# Fitting a nanobody to a NifU N-terminal domain

A proline sits in a loop at the end of a β-strand, its rigid ring offering a small nonpolar surface to a binder. It belongs to the target, a NIF system FeS cluster assembly NifU N-terminal domain-containing protein. The site around it consists mostly of strands, where valines and alanines lie among charged residues.

Target sequence: MTGYEEVILDHWRHPRNKGRLPSPDASAVEANPLCGDVVRIELAIHDGRVHDVRFEGEGCAISLAAASLLTELVQGKSVAEAAAVTDEALLSALGGVVRTRLSCALLPLRALRKALGATPHPRQ

Starting nanobody: QLQLVESGGGLVQAGGSMRLSCAASRNVDLAYLGWHRQAPGKQRELVAKILDGIITYADSVKGRFTISRDNTKNTVYLQMNSLKVEDTAVYYCAAIPTEEVKWYWGQGTQVTVSS

Predicted starting complex, target first:
Amino acid sequence: MTGYEEVILDHWRHPRNKGRLPSPDASAVEANPLCGDVVRIELAIHDGRVHDVRFEGEGCAISLAAASLLTELVQGKSVAEAAAVTDEALLSALGGVVRTRLSCALLPLRALRKALGATPHPRQ
Amino acid sequence: QLQLVESGGGLVQAGGSMRLSCAASRNVDLAYLGWHRQAPGKQRELVAKILDGIITYADSVKGRFTISRDNTKNTVYLQMNSLKVEDTAVYYCAAIPTEEVKWYWGQGTQVTVSS
Repeated sequence: MTGYEEVILDHWRHPRNKGRLPSPDASAVEANPLCGDVVRIELAIHDGRVHDVRFEGEGCAISLAAASLLTELVQGKSVAEAAAVTDEALLSALGGVVRTRLSCALLPLRALRKALGATPHPRQ
Repeated sequence: QLQLVESGGGLVQAGGSMRLSCAASRNVDLAYLGWHRQAPGKQRELVAKILDGIITYADSVKGRFTISRDNTKNTVYLQMNSLKVEDTAVYYCAAIPTEEVKWYWGQGTQVTVSS
């Protein structure tokens, strides 16, 4: 059994934190046209912490499930903790991802890192 | 639904120039605008893109191709200079609206570079 089927199917069918924020402090889009994947991550940052996070996207089940899971991993974390999420941590949380699917699985993390690097308006 | 219509393709001699245009059917903010191409028997590949205002080119076209947009006309362009036979492909316009995180593709326009 691959944990990929359990975790990925759950998050793909029941995405967490999917949607838009009304006034995000940061937002980023990443896209992979080879797989047809696109993900947007939006952040609300309060007192240096990820108060709220949302994703939207289109593409394969792996990329969308990874986005959903990633939002759970970073909700409530400090910006520094969110920025420190590694490729390996996300891949492990997904239950492992085959080598040919790594770019799909890591696309949301690239979007998150880009959004965190672009937090020009902390709420303080 | 957003529709993308490419134009400007055709036959050109190697060393020549050509400009492709992509008109969007609605005046919406676009987070992604790009040109992709597919040669016969090959996978579709990125040519040039604008993503969140940042322009990126494939290594094979750097210095020869220029992507630009005209926000007043809802149009993106690809200026192709110093064309090579290897540039022969169907060129597709692609976009992702800011409000709707979804890929939209045009039908493609053929570019044929003859030696």

Every structure and outcome here is computed, with a modelled interface deciding each verdict in place of an experiment. Each round makes one mutation in the parent, the best design so far, and is judged against it. Residues are numbered sequentially along each chain, not by an antibody scheme.

## Round 1: I96L

The binder's I96, in CDR3, rests against V38 on a target strand. What happens when leucine, its isomer, takes over?

The mutation is expected to reduce affinity sharply, so I96 stays. The variant has no reliable predicted placement on the target. Since size is unchanged, the likely cause is shape: leucine branches one carbon farther from the backbone.

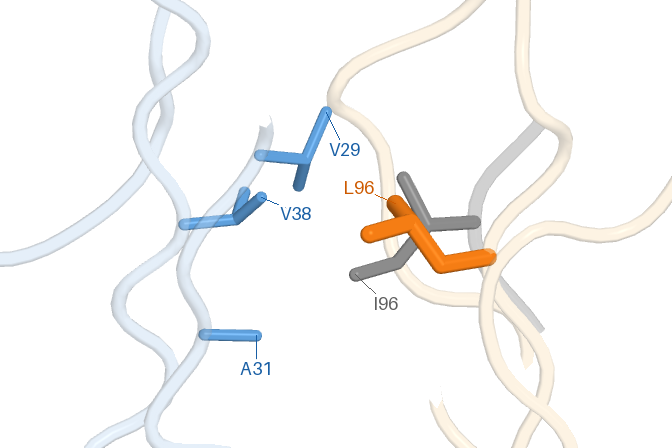
I96L beside target V29, A31 and V38, with the old side chain gray, the new one orange and the target's residues blue. Here and below, any dashes link polar atoms that lie close in one sampled model; the text goes by what most predictions agree on, which may be fewer bonds.

## Round 2: D52E

In CDR2, the binder's D52 forms a salt bridge with K114 on a target helix. Does an extra methylene matter if the charge stays the same?

It is expected to enhance affinity greatly, and this variant becomes the parent. E52 keeps the salt bridge, lies against target A28 and V29, and hydrogen-bonds to the V29 backbone. Its reach apparently lets it serve helix and strand together, outweighing the loss of a backbone hydrogen bond between binder W103 and target E58.

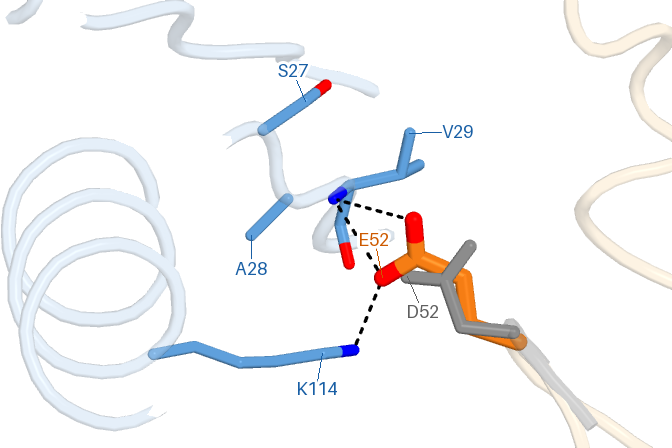
D52E with target S27, A28, V29 and K114.

## Round 3: I96V

The binder's I96 still leans on target V38. How does valine, one carbon smaller, fare there?

Valine is predicted to be advantageous and is carried forward. It keeps the V38 contact, and the backbone hydrogen bond between binder W103 and target E58 returns. A smaller side chain that retains isoleucine's β-branch may let CDR3 settle more comfortably.

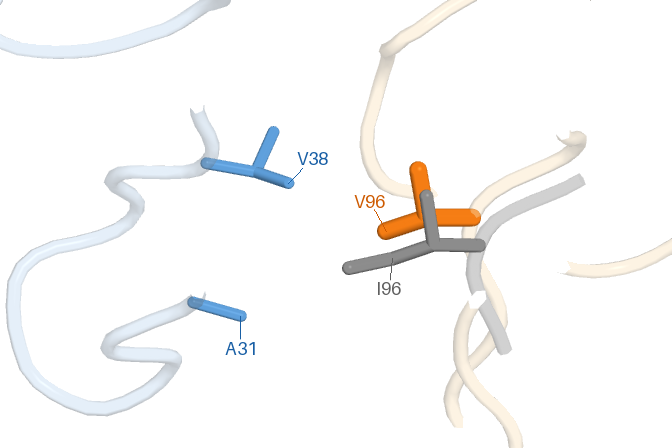
I96V next to target A31 and V38.

## Round 4: W103V

The binder's W103, in CDR3, spreads over target A31, P33, G36, D37 and V38. It hydrogen-bonds to the backbones of G36 and D37 and, through its own backbone, to E58. What follows if it becomes valine?

This is expected to hurt badly, and the parent stands. Of those contacts, V103 keeps only P33. Binder H36 and R44 now touch target L34, while binder K102 leaves E58. Valine is probably too small to cover the surface under the indole ring.

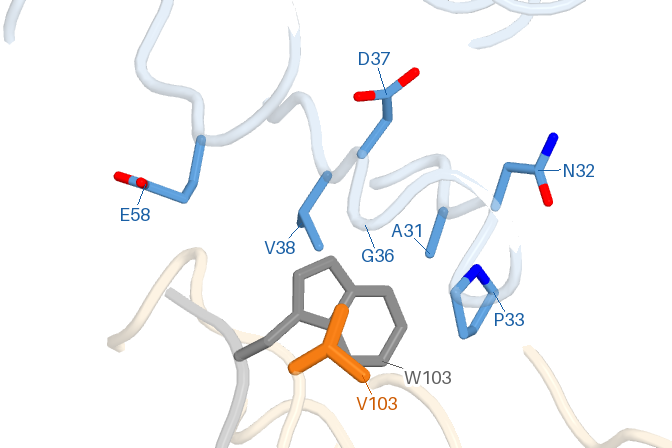
W103V among target A31, P33, G36, D37, V38 and E58.

## Round 5: T98K

The backbone of binder T98, in CDR3, hydrogen-bonds to target R40. What does a lysine do so near an arginine?

It is predicted to be tolerated, with no clear change, and the parent keeps T98. K98 makes the same hydrogen bond, presumably because a main-chain contact depends little on the side chain.

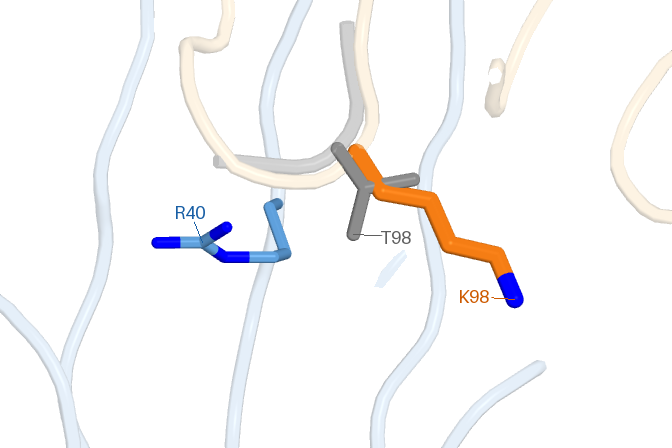
T98K alongside target R40.

## Round 6: L51G

The binder's L51, in CDR2, lies against target V29 and E30. What comes of trading that side chain for glycine's flexibility?

The trade is predicted to be very harmful, so L51 remains. G51 makes no lasting contact with the target. Binder E52 also loses its packing against A28 and V29, and binder W103 its hydrogen bond to G36, which suggests that leucine helps seat other parts of the interface.

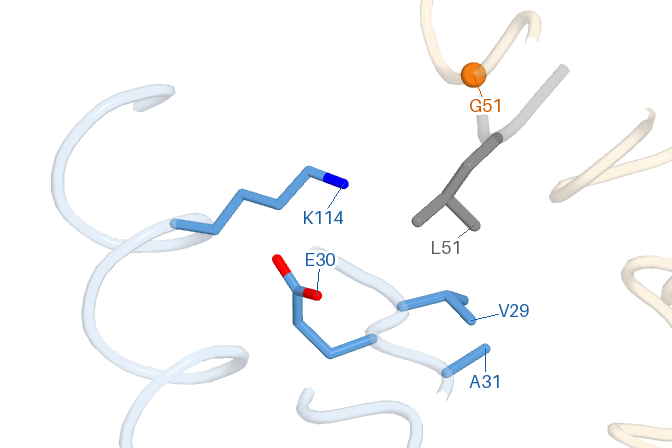
L51G with target V29, E30, A31 and K114.

## Round 7: W103E

Binder W103 both covers the target around P33 and V38 and hydrogen-bonds to its backbone. How does polar, charged glutamate compare?

Glutamate is expected to reduce affinity severely and is not kept. The model cannot place this variant with confidence. A carboxylate offers neither the broad face nor the hydrogen-bond donor of an indole, and target D37 and E58 may repel it.

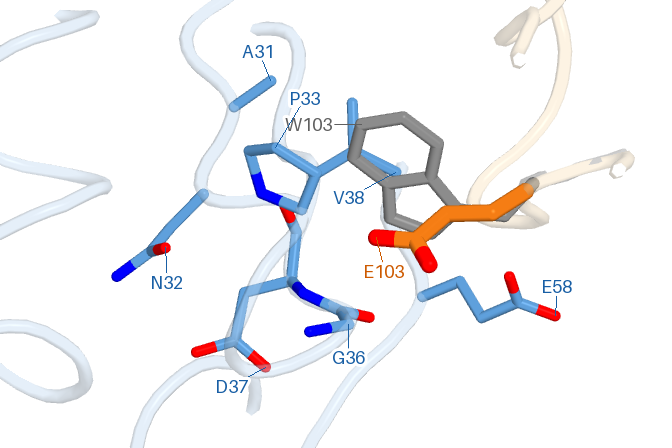
W103E overlaid on the parent's pose, with target A31, P33, G36, D37, V38 and E58.

## Round 8: V96Y

Binder V96 meets target V38, valine against valine. What if tyrosine brings an aromatic ring to that contact?

The ring is predicted to be highly damaging, and V96 stays. No dependable bound arrangement emerges. Taken with leucine, isoleucine and valine, this points to a tight space suited to a compact, β-branched residue.

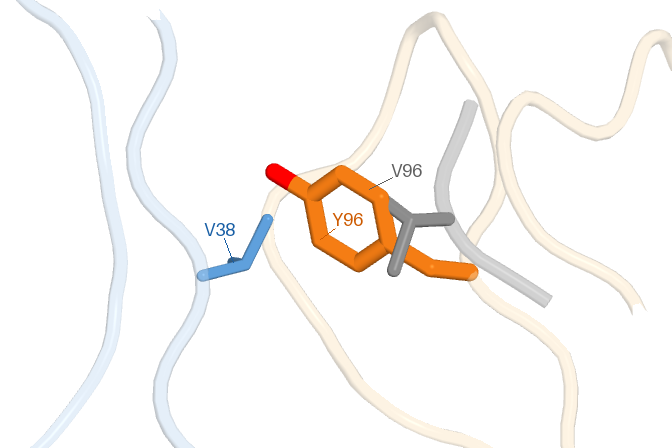
V96Y beside target V38.

## Round 9: E52D

Binder E52 touches target A28 and V29, bonds to the V29 backbone and pairs with K114. With valine now at binder position 96, what does a return to aspartate do?

Going back is expected to hurt, so E52 is retained. D52 manages both the salt bridge and the hydrogen bond here, but lacks the packing against A28 and V29. That packing therefore seems to be part of glutamate's advantage.

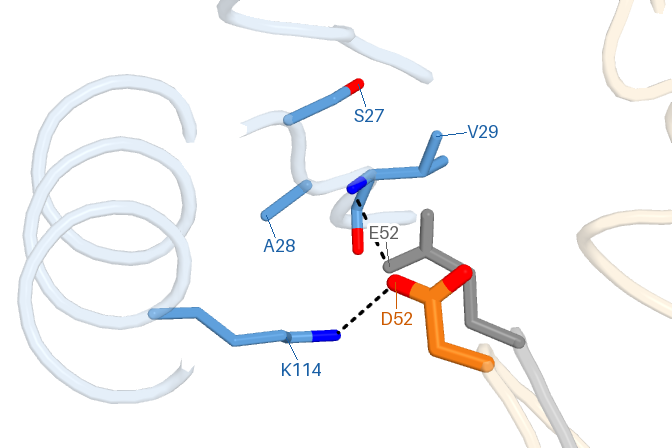
E52D near target S27, A28, V29 and K114.

## Round 10: E99S

The binder's E99, in CDR3, forms a salt bridge with target R20 in the starting design, but in the parent it only grazes R20 and R40. Does swapping its charge for serine's hydroxyl make a difference?

The swap is predicted to be harmless but brings no gain, leaving the parent as it is. S99 just brushes R20. Such glancing contacts probably contribute little, whether charged or neutral.

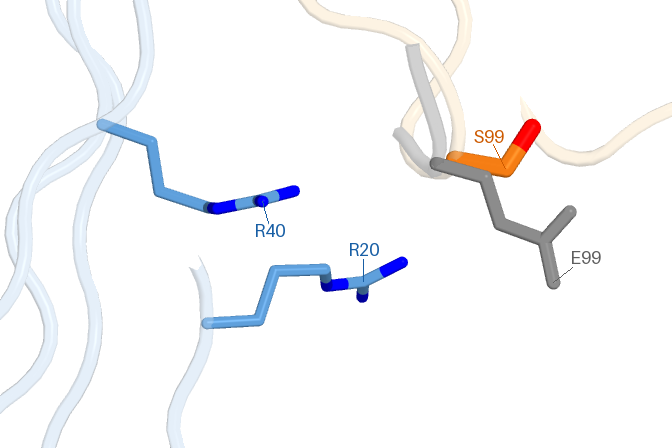
E99S with target R20 and R40.

## Round 11: K102Y

In CDR3, binder K102 lies along target E58. How does tyrosine do in its place?

It is expected to reduce affinity steeply, and K102 stays. Y102 still touches E58, so the contacts alone do not explain the result. Losing a positive charge beside an acidic residue is one possible cause.

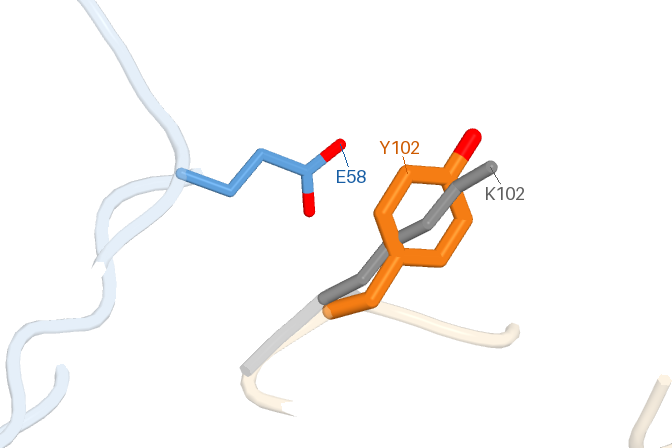
K102Y next to target E58.

## Round 12: L51M

Binder L51 presses on target V29 and E30. Methionine is similarly sized and nonpolar, but unbranched, so what should we expect?

Methionine is predicted to be very damaging and is set aside. M51 reaches the same target residues, yet neighbouring E52 loses its packing against A28 and V29, as it does with G51. Leucine's particular shape may be what holds this part of CDR2 against the strand.

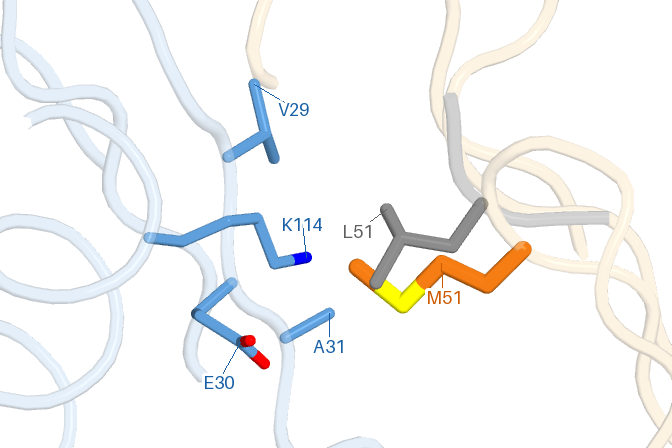
L51M beside target V29, E30, A31 and K114.

## Round 13: E52L

Binder E52 combines packing against target A28 and V29 with polar bonds to the V29 backbone and K114. What happens with leucine, a purely nonpolar side chain?

This mutation is expected to hurt a great deal, and the parent is unchanged. The variant's position on the target becomes uncertain. Leucine's side chain can form neither polar bond, so the position appears to need a carboxylate as well as reach.

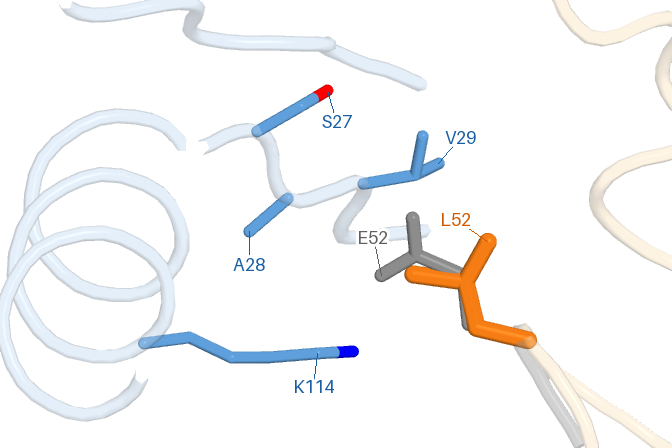
E52L superimposed on the parent's pose, with target S27, A28, V29 and K114.

## Round 14: Y32L

The binder's Y32, in CDR1, sits against the target's A31. How does leucine serve as a partner for that alanine?

It is predicted to be strongly harmful, so Y32 is kept. The model finds no convincing way to seat the variant. One modest contact hardly explains so large an effect, and the ring may also support the binder's own loops.

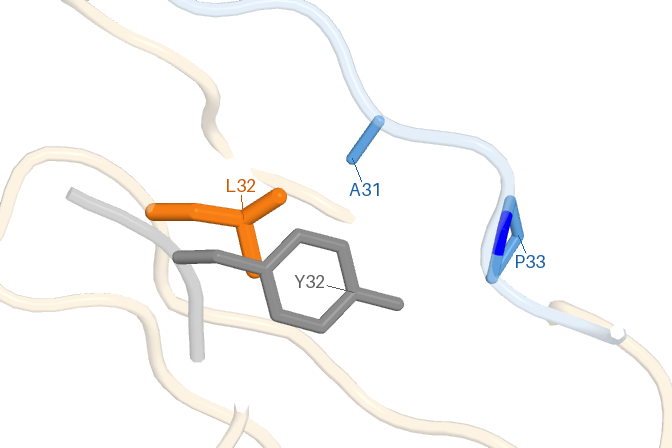
Y32L with target A31 and P33.

## Round 15: V101K

Binder V101, in CDR3, spans two target strands, touching V38, V39 and R40 on one and E56 and G57 on the other. What does lysine make of this mixed neighbourhood?

Lysine is expected to reduce affinity drastically and is dropped. No trustworthy complex is predicted. Although E56 could offer an opposite charge, the cost of partly burying lysine near R40 probably dominates.

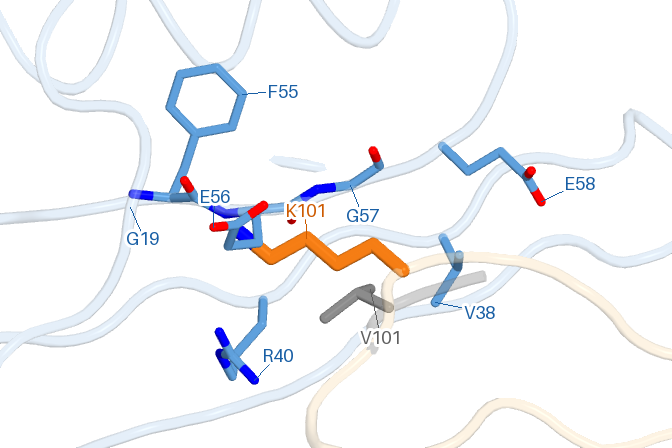
V101K laid onto the parent's pose, with target V38, R40, E56, G57 and E58.

## Round 16: V101I

Binder V101 still contacts target V38, V39, R40, E56 and G57. What does isoleucine, one carbon larger, do here?

Isoleucine is predicted to be helpful, and the variant becomes the parent. I101 touches V38, R40, E56 and G57, though no longer V39. No new partner explains the gain, but the extra carbon may fill the space better while keeping the β-branch.

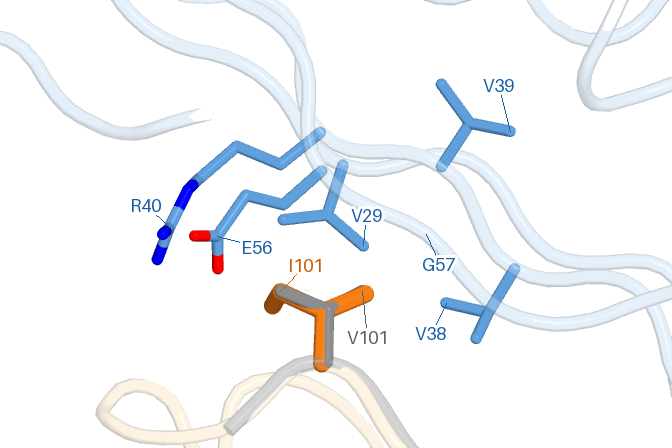
V101I among target V38, V39, R40, E56 and G57.

## What this target wants from a binder

The best design of the series carries D52E, I96V and V101I, which together are expected to enhance affinity greatly over the start.

Final nanobody: QLQLVESGGGLVQAGGSMRLSCAASRNVDLAYLGWHRQAPGKQRELVAKILEGIITYADSVKGRFTISRDNTKNTVYLQMNSLKVEDTAVYYCAAVPTEEIKWYWGQGTQVTVSS

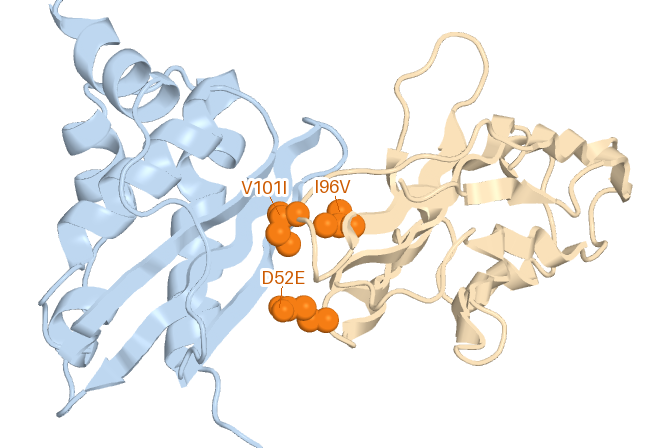
The whole final complex, with the target pale blue, the binder pale orange and the side chains that differ from the start as orange spheres.

The predictions favor a CDR3 closely fitted around target V38: compact valine at 96, nonpolar isoleucine at 101, and tryptophan at 103 reaching across to target P33 and the G36 backbone. They prefer lysine to tyrosine at 102, beside target E58. Binder positions 98 and 99 look more permissive, though each is tested with only one alternative.

In CDR2, they favor leucine at 51 and glutamate at 52, which links the target's V29 strand to K114. In CDR1, tyrosine is preferred to leucine at 32. The binder's A31 also touches target V29, and its framework residues H36 and W105 meet P33, but these positions are untested.

The predictions argue against leucine or a bulky ring at 96, lysine at 101, and a small or acidic residue at 103. They also disfavor glycine or methionine at 51, and a shorter or uncharged side chain at 52. On this modelled surface, similar chemistry is no guarantee of a similar fit, and the length and branching of a side chain deserve as much attention as its charge.